The target is a dual OB domain-containing protein from an unclassified Synechococcus, and the sequence used here may be just one of its domains.

Target sequence: MSYAKTIVCFANSRKMAGRCIAGKEWQNGEPGEWVRPVSSRPSHEVSEHERYYESGGDPELLDILCVSCDTPQPLPHQKENHVINPKHRWKKVGHLPWEDINSWLDNPENLWGTGESSYAGWNNRLSVGRESGVSLYLVPVEHLRLLVTRHQDTRILSVEYAASLYTRE

Starting minibinder, 67 residues: MSDLEFYLFLDLDDDDDGLTVTVLGRDGSETIHTRDLAGADSVRVEFTPPDADEPWFTVFPLNSRRR

Here is the predicted structure of the unmutated complex.
């Protein structure tokens, strides 16, 4: 029996030839749990045909959308998965104002467990098979750095993406 | 908190063997997929929440689950 999920879209990113879409359930204006509409294909990507709105157009971030689902499909690291019923078009039912995002944030104590690190968060690396059961976070941020490590022979190269790139926008 | 200039969305997607980092701003967003970081062995995502004394971080190995 198919069922509907109404979510605020917080994720819409490239995945294979399709998209990765996820959001938090809209419960009469209140945030609910994360929901990730997925296809039945091995990589779970959502095709244009599957996600295109009844009214026309592709989902955008902060859209409030209604998706018809066939069944939950939890994975150890992605418990939020629901398999899409492709017989029904997705419906755009609104758009979350920017000013309302603050009430939809997560408040985690760490990212993906505490690990063995001396900081909050993971032990400097995410280990295969150590799933926290949470794959998605929406959090407030004042500064972001991405440090990329590259191993050439026995050296580790680090490349920094400074959060200043994001504050200039 | 309601007046922040941007928010951070993080998605660890095992099907894609990577981390998606989205900076969500009022006038738009930017998305970084760690799988697009050619030649990288890992990425450290380090961010500072409002009013935090120090940054949080997590290190993600790249290309470990999917080829």

The site centres on target strand residues from L136 to R150. The binder's first strand pairs backbone to backbone with target S135, Y137 and V139, and its fourth runs along target E142 to T149. Around these pairings lie nonpolar target side chains, including W98, L111, W112 and V141, and the basic R14, K15 and R36. All structures and binding effects described here come from computation and are not experimental findings.

Each candidate carries one or more replacements in the binder and is compared with the reference, the best design up to that point. Initially this is the starting design.

The first candidate, D16Q+E54Q, is predicted to be neutral. Both replacements remove a negative charge from a loop. Position 16 has no stable contact with either side chain, while Q54 newly rests against target Y119. Elsewhere, binder D14 loses its hydrogen bond to target H77. These peripheral changes leave the reference in place.

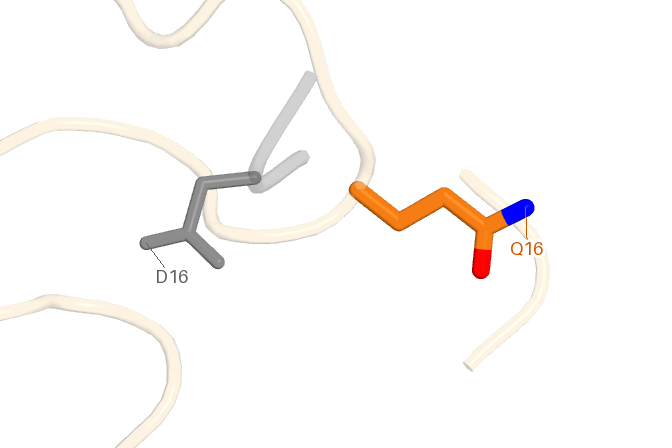
D16Q, with the old side chain in gray and the new in orange; target residues would be blue, but none is close enough to be drawn. In every panel, a dashed line is a polar contact in that particular model; the text goes by what most predictions agree on, which may be fewer bonds.

L37R+P49S is predicted to be deleterious. Binder R37 still lies against target V148, but now offers a charged side chain to a nonpolar partner. S49, like the proline before it, only grazes target P140. Either the mismatch in polarity or a floppier loop without proline could be responsible, and the pair is discarded.

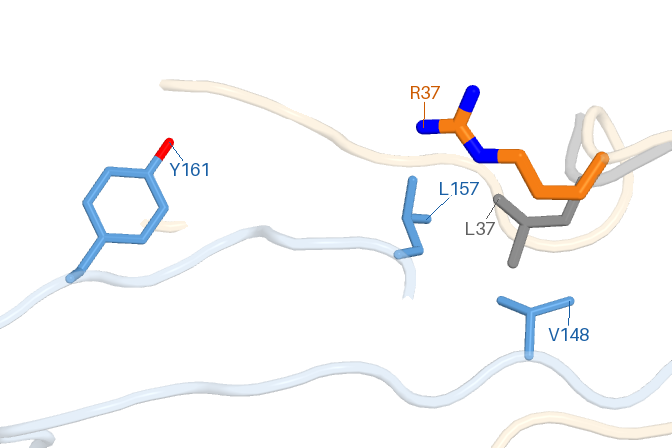
L37R beside target V148, L157 and Y161.

For F6W, the prediction is neutral. The binder's phenylalanine only brushes target W98 and V141, whereas the larger indole settles against target V141, E142, A163 and Y166. There is evidently room for it, but touching more of the target does not bring a predicted gain, and F6 stays.

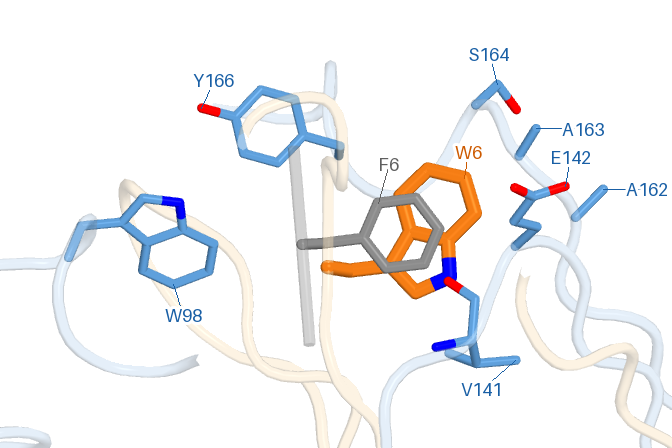
F6W among target W98, V141, E142, A163 and Y166.

A38R+A40Q is predicted to have a neutral effect. The backbone hydrogen bond from binder position 38 to target R150 disappears, and the arginine finds no lasting partner. Q40 makes firmer contact with target V148 than alanine does. Loss and gain may offset each other, and neither replacement is kept.

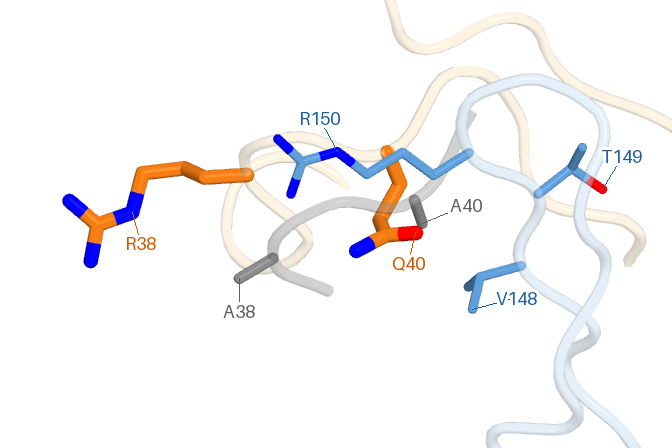
A38R and A40Q near target V148, T149 and R150.

The candidate R35W+R44V is predicted to be strongly deleterious. In the reference, binder R35 hydrogen-bonds to the backbone of target R14, despite their like charges. Binder R44 pairs its backbone with target L147 and lays its side chain against that residue. The candidate cannot be placed reliably on the target, so there are no new contacts to read and no way to apportion the damage.

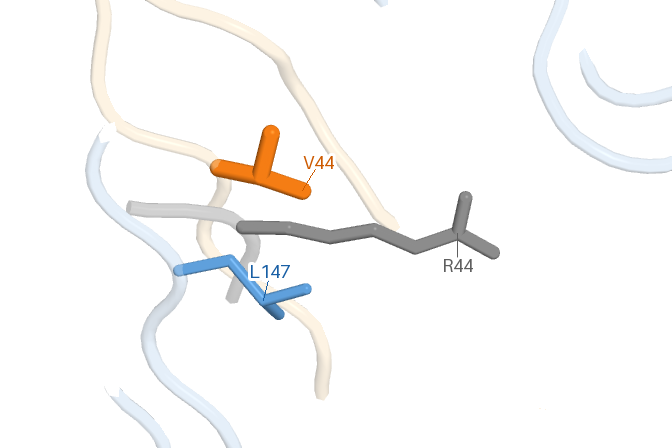
R44V next to target L147.

D11V+R35I is also predicted to be strongly deleterious, again without a trustworthy bound structure. Binder D11 normally forms a salt bridge with target R36 and touches target L136. Valine cannot make that bridge, nor can isoleucine hydrogen-bond through its side chain. This candidate and the previous one both make position 35 hydrophobic, which suggests that the arginine matters, although each has another replacement that could explain the result.

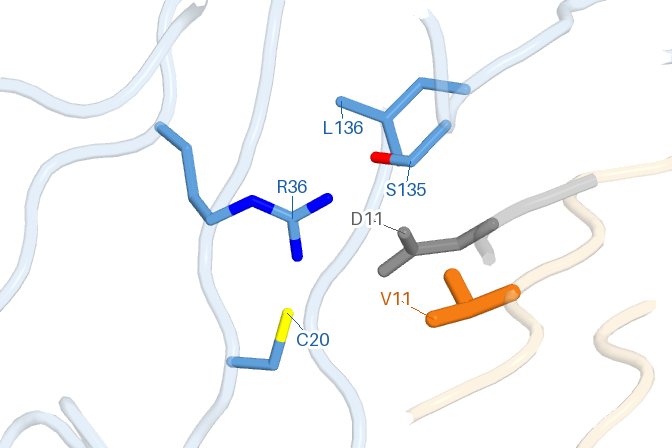
D11V with target C20, R36, S135 and L136.

With L8V+L12I, the predicted effect is neutral. Binder V8 keeps target V141 but loses side-chain contact with target V139 and L144, while I12 keeps target W112 and lets go of target L126. Both retain their backbone hydrogen bonds, which may be why these strand-friendly, beta-branched residues are tolerated. The leucines remain in the reference.

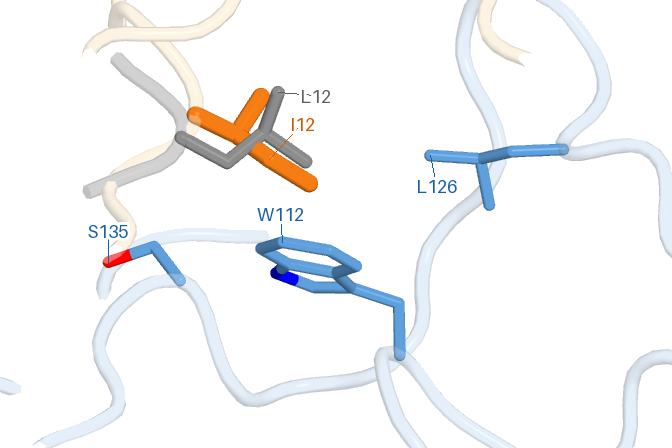
L12I beside target W112, L126 and S135.

R66K is predicted to be neutral as well. Near the binder's C-terminus, the arginine has no persistent partner and the lysine merely skims target R125. Conserving the charge at such a loosely engaged position changes little, and the reference stands.

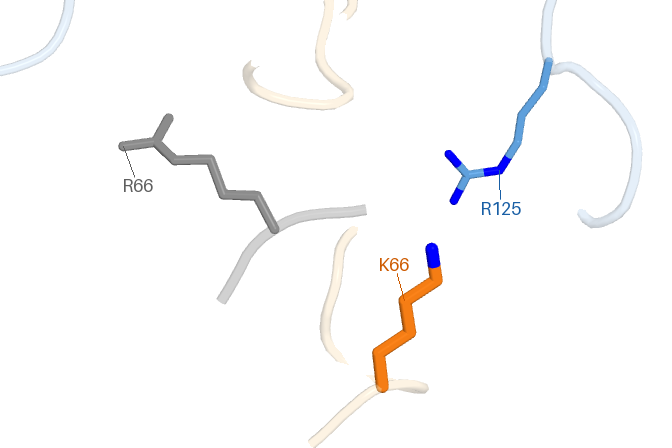
R66K near target R125.

The replacement T20I, in the binder's second strand, is predicted to be neutral. Isoleucine turns a glancing contact with target S13 into a closer one. Elsewhere, binder F6 gains a backbone hydrogen bond with target V141, while binder D14 and D15 lose their polar links to target H77 and K15. With no net advantage, T20 is retained.

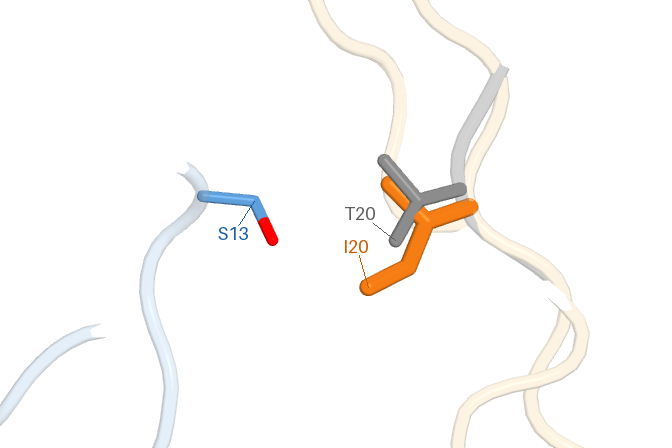
T20I against target S13.

G25R+G39D gives a neutral prediction. Binder R25 remains at the fringe of target W98, just as glycine is. D39 comes against target R150, a sensible neighbor for an acid, but no salt bridge appears. Binder F47 also loses contact with target V139. The reference keeps both glycines.

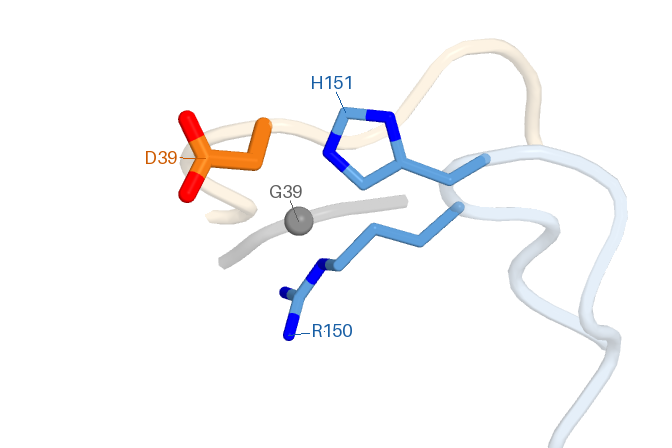
G39D beside target R150 and H151.

F9V+T58S is predicted to be beneficial. In the binder's first strand, F9 contacts target F10, A11, W34 and L136, whereas valine here retains only target F10. Position 58 trades slight contact with target L111 and W112 for slight contact with target W122. The contacts do not explain the gain. A smaller residue with high strand propensity might seat the strand more comfortably, but neither replacement is tested alone. Both are carried forward in the new reference.

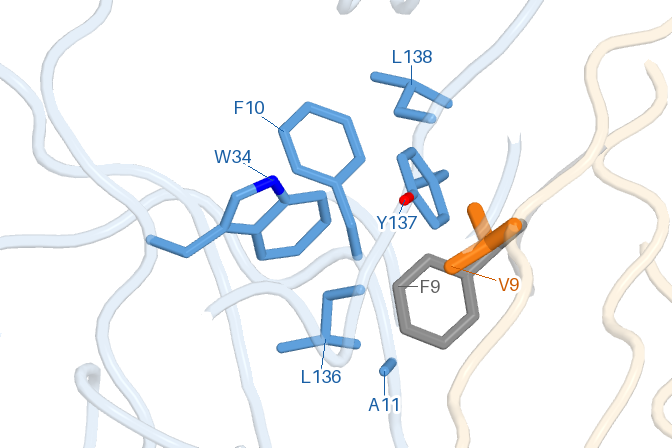
F9V among target F10, A11, W34 and L136.

Against this reference, F57Y+V59L is predicted to be neutral. In the binder's fifth strand, tyrosine sits more loosely against target S117 and Y119 than phenylalanine does, and leucine, like valine, hardly reaches target N124. This edge of the interface seems tolerant of conservative changes, and neither is adopted.

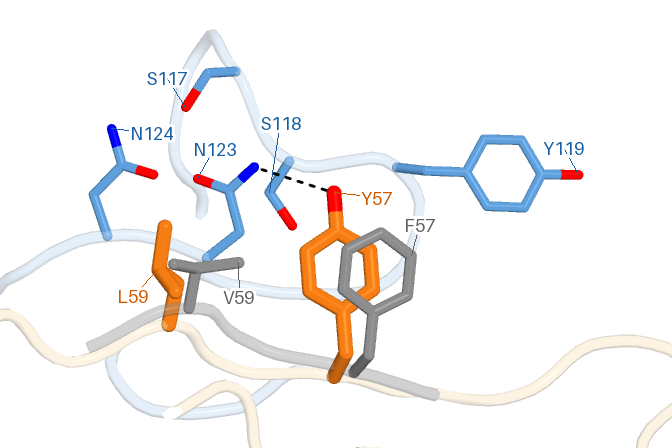
F57Y and V59L near target S117, Y119 and N124.

The single replacement F6M is predicted to be beneficial. In the current reference, binder F6 lies against target V141, E142, H143 and Y161. Methionine exchanges the contact with target H143 for one with target A162, and adds a backbone hydrogen bond with target V141. A flexible, unbranched side chain plausibly fills this space while letting the backbone pair, which would also fit the lack of benefit from tryptophan. Here the credit belongs to one replacement, and M6 enters the reference.

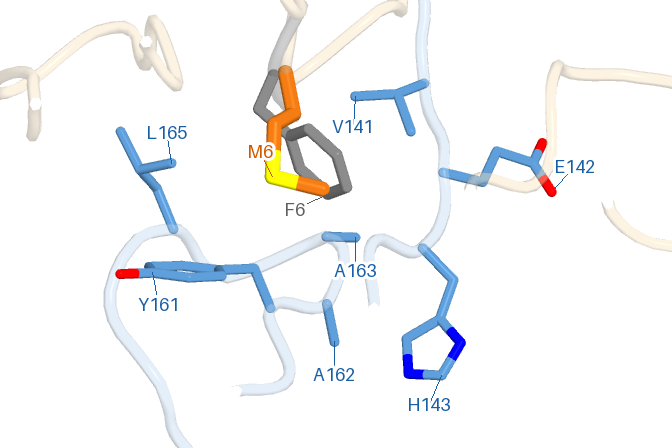
F6M with target V141, E142, H143, Y161 and A162.

L8F+E46A is predicted to be deleterious. Binder F8 keeps its backbone pairing with target V139 but loses the side-chain contact, and neighboring binder M6 loses both its hydrogen bond and its side-chain contact with target V141. A46 preserves the backbone pairing with target R145 but no longer lies along that side chain. Crowding by the ring and removal of an acid beside an arginine are both plausible costs. The reference is unchanged.

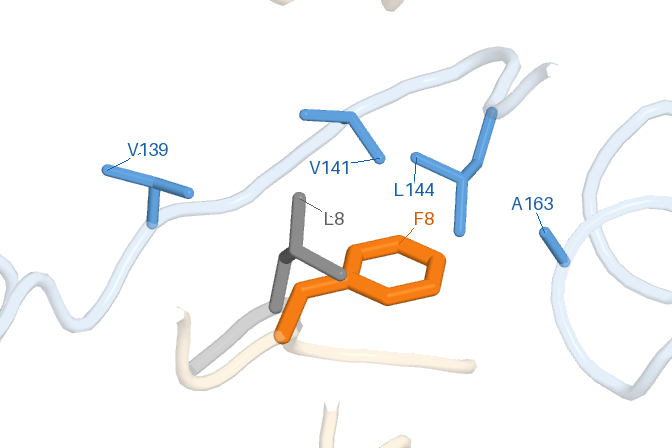
L8F among target V139, V141, L144 and A163.

For L8F+S29M, the prediction is strongly deleterious. Binder F8 again gives up side-chain contact with target V139, this time reaching target Y161, which binder E30 ceases to touch. M29 gains nonpolar contacts with target L61 and L62, yet the pair is rejected. Phenylalanine is common to this candidate and the previous one, whereas valine was tolerated, so position 8 probably has a size limit. The contacts do not show why this combination suffers more.

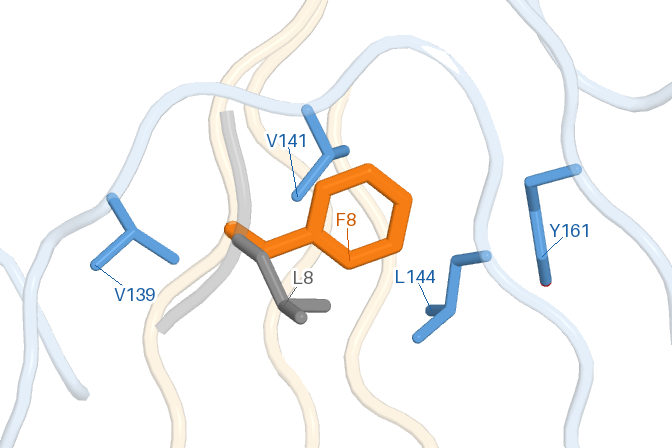
L8F with target V139, V141, L144 and Y161.

Y7R+L10I is predicted to be deleterious. Binder R7 keeps the tyrosine's contacts with target W98, I101, L105 and P140 and its hydrogen bond to target N102, but brings a charge into largely nonpolar surroundings. I10 retains target W112 and the backbone pairing with target Y137, while losing side-chain contact with target L111 and Y137. Either change could be costly, and neither is kept.

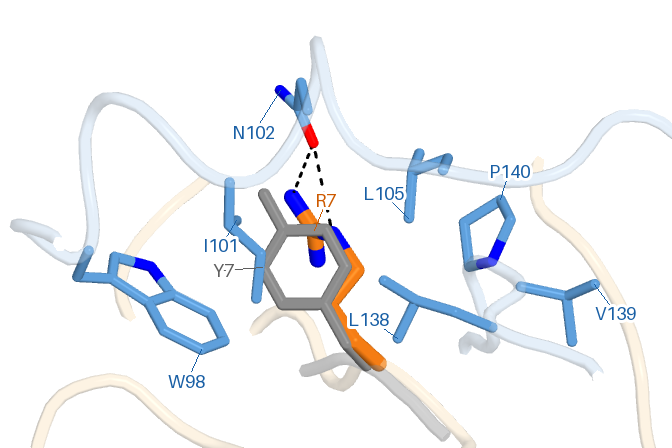
Y7R among target W98, I101, N102, L105 and P140.

A neutral effect is predicted for D17S. Both side chains, at the start of the binder's second strand, have only marginal contact with target K15. The aspartate makes no salt bridge in this reference, so its charge may contribute little. D17 stays.

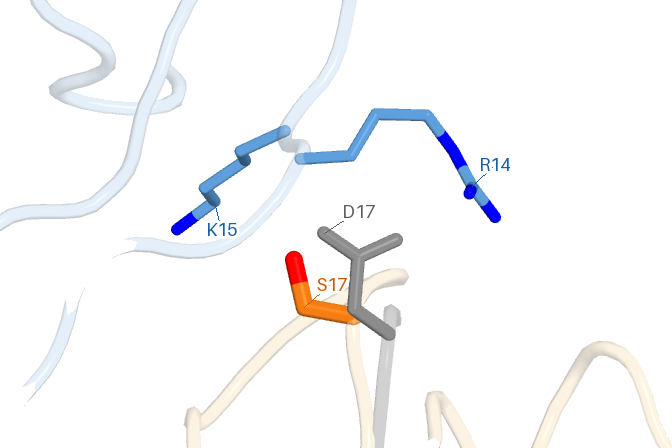
D17S near target R14 and K15.

The candidate L24K+F47I is predicted to be beneficial. Binder K24 keeps the leucine's contact with target L61 and adds target W98; lysine's long aliphatic stem is well suited to lying along a ring. I47 retains only target V141 from the phenylalanine's contacts with target L111, V139, V141 and L144. Elsewhere, binder L4 gains target W98 and I101, while binder Y7 leaves target L105 and P140 and hydrogen-bonds to the backbone of target F10. Reduced bulk may allow this rearrangement, but the two effects cannot be separated. The pair becomes part of the reference.

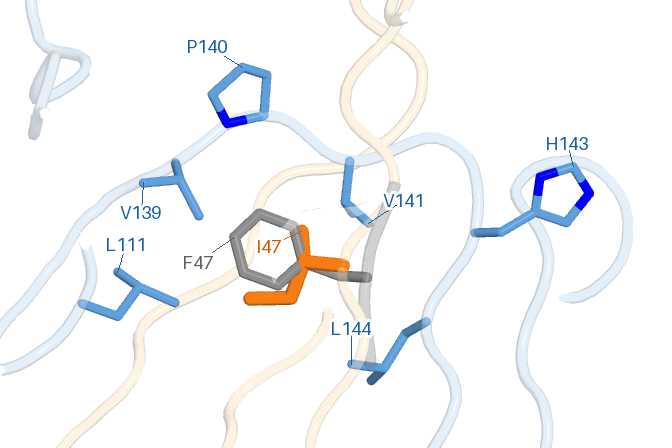
F47I beside target L111, V139, V141 and L144.

M6F+T48E is predicted to be deleterious, and the binder shifts on the target. Binder F6 keeps the backbone hydrogen bond with target V141 but loses methionine's side-chain contacts with target V141, A162, A163 and Y166. E48 preserves threonine's backbone pairing with target E142 and H143, although it puts an acid near that glutamate. Charge repulsion may contribute, but the result agrees with the earlier preference for methionine and suggests that the hydrogen bond alone does not account for it. The pair is not adopted.

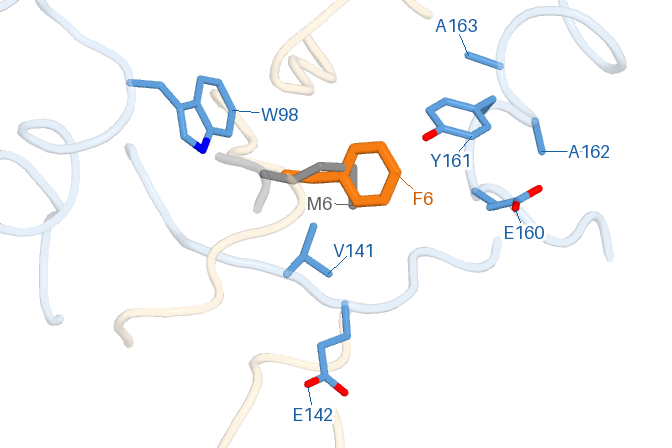
M6F among target V141, E142, Y161, A162 and A163.

The best design overall is therefore F6M+F9V+L24K+F47I+T58S. It is predicted to be far better than the starting design, and its interface is modelled with confidence.

Final sequence: MSDLEMYLVLDLDDDDDGLTVTVKGRDGSETIHTRDLAGADSVRVEITPPDADEPWFSVFPLNSRRR

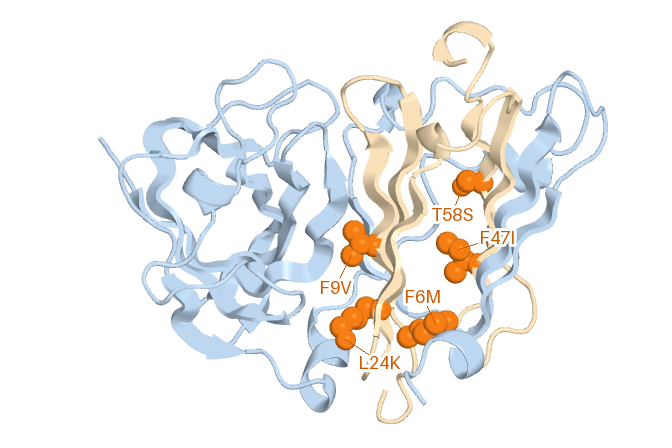
The final complex, with the target in pale blue, the binder in pale orange and side chains that differ from the start as orange spheres.

For this target, the predictions favor a binder anchored by backbone pairing: binder positions 6, 8, 10 and 12 with target V141, V139, Y137 and S135, and the binder's fourth strand with target E142 to T149. The nonpolar side chains along these strands are best kept moderate in size. Methionine at binder position 6, against target V141, A162, A163 and Y166, is the one gain shown in isolation. Leucine or valine suits position 8, and leucine at 10 meets target L111, W112 and Y137. Valine at 9 and isoleucine at 47 are favored in combination with serine at 58 and lysine at 24, respectively.

Around this core, the favored design keeps binder Y7 against target W98 and I101, and acidic side chains facing basic ones: binder D11 with target R36, binder D13 and D15 with target K15, binder D36 with target R14, and binder E46 with target R145.

The predictions argue most consistently against phenylalanine at binder position 8 and hydrophobic replacements of binder R35. They also caution against arginine at 7 or 37 and against losing binder D11 or R44, although all of these warnings rest on paired replacements. Extra contacts at the rim bring little predicted benefit by themselves; the fit of the side chains along the paired strands appears to matter more.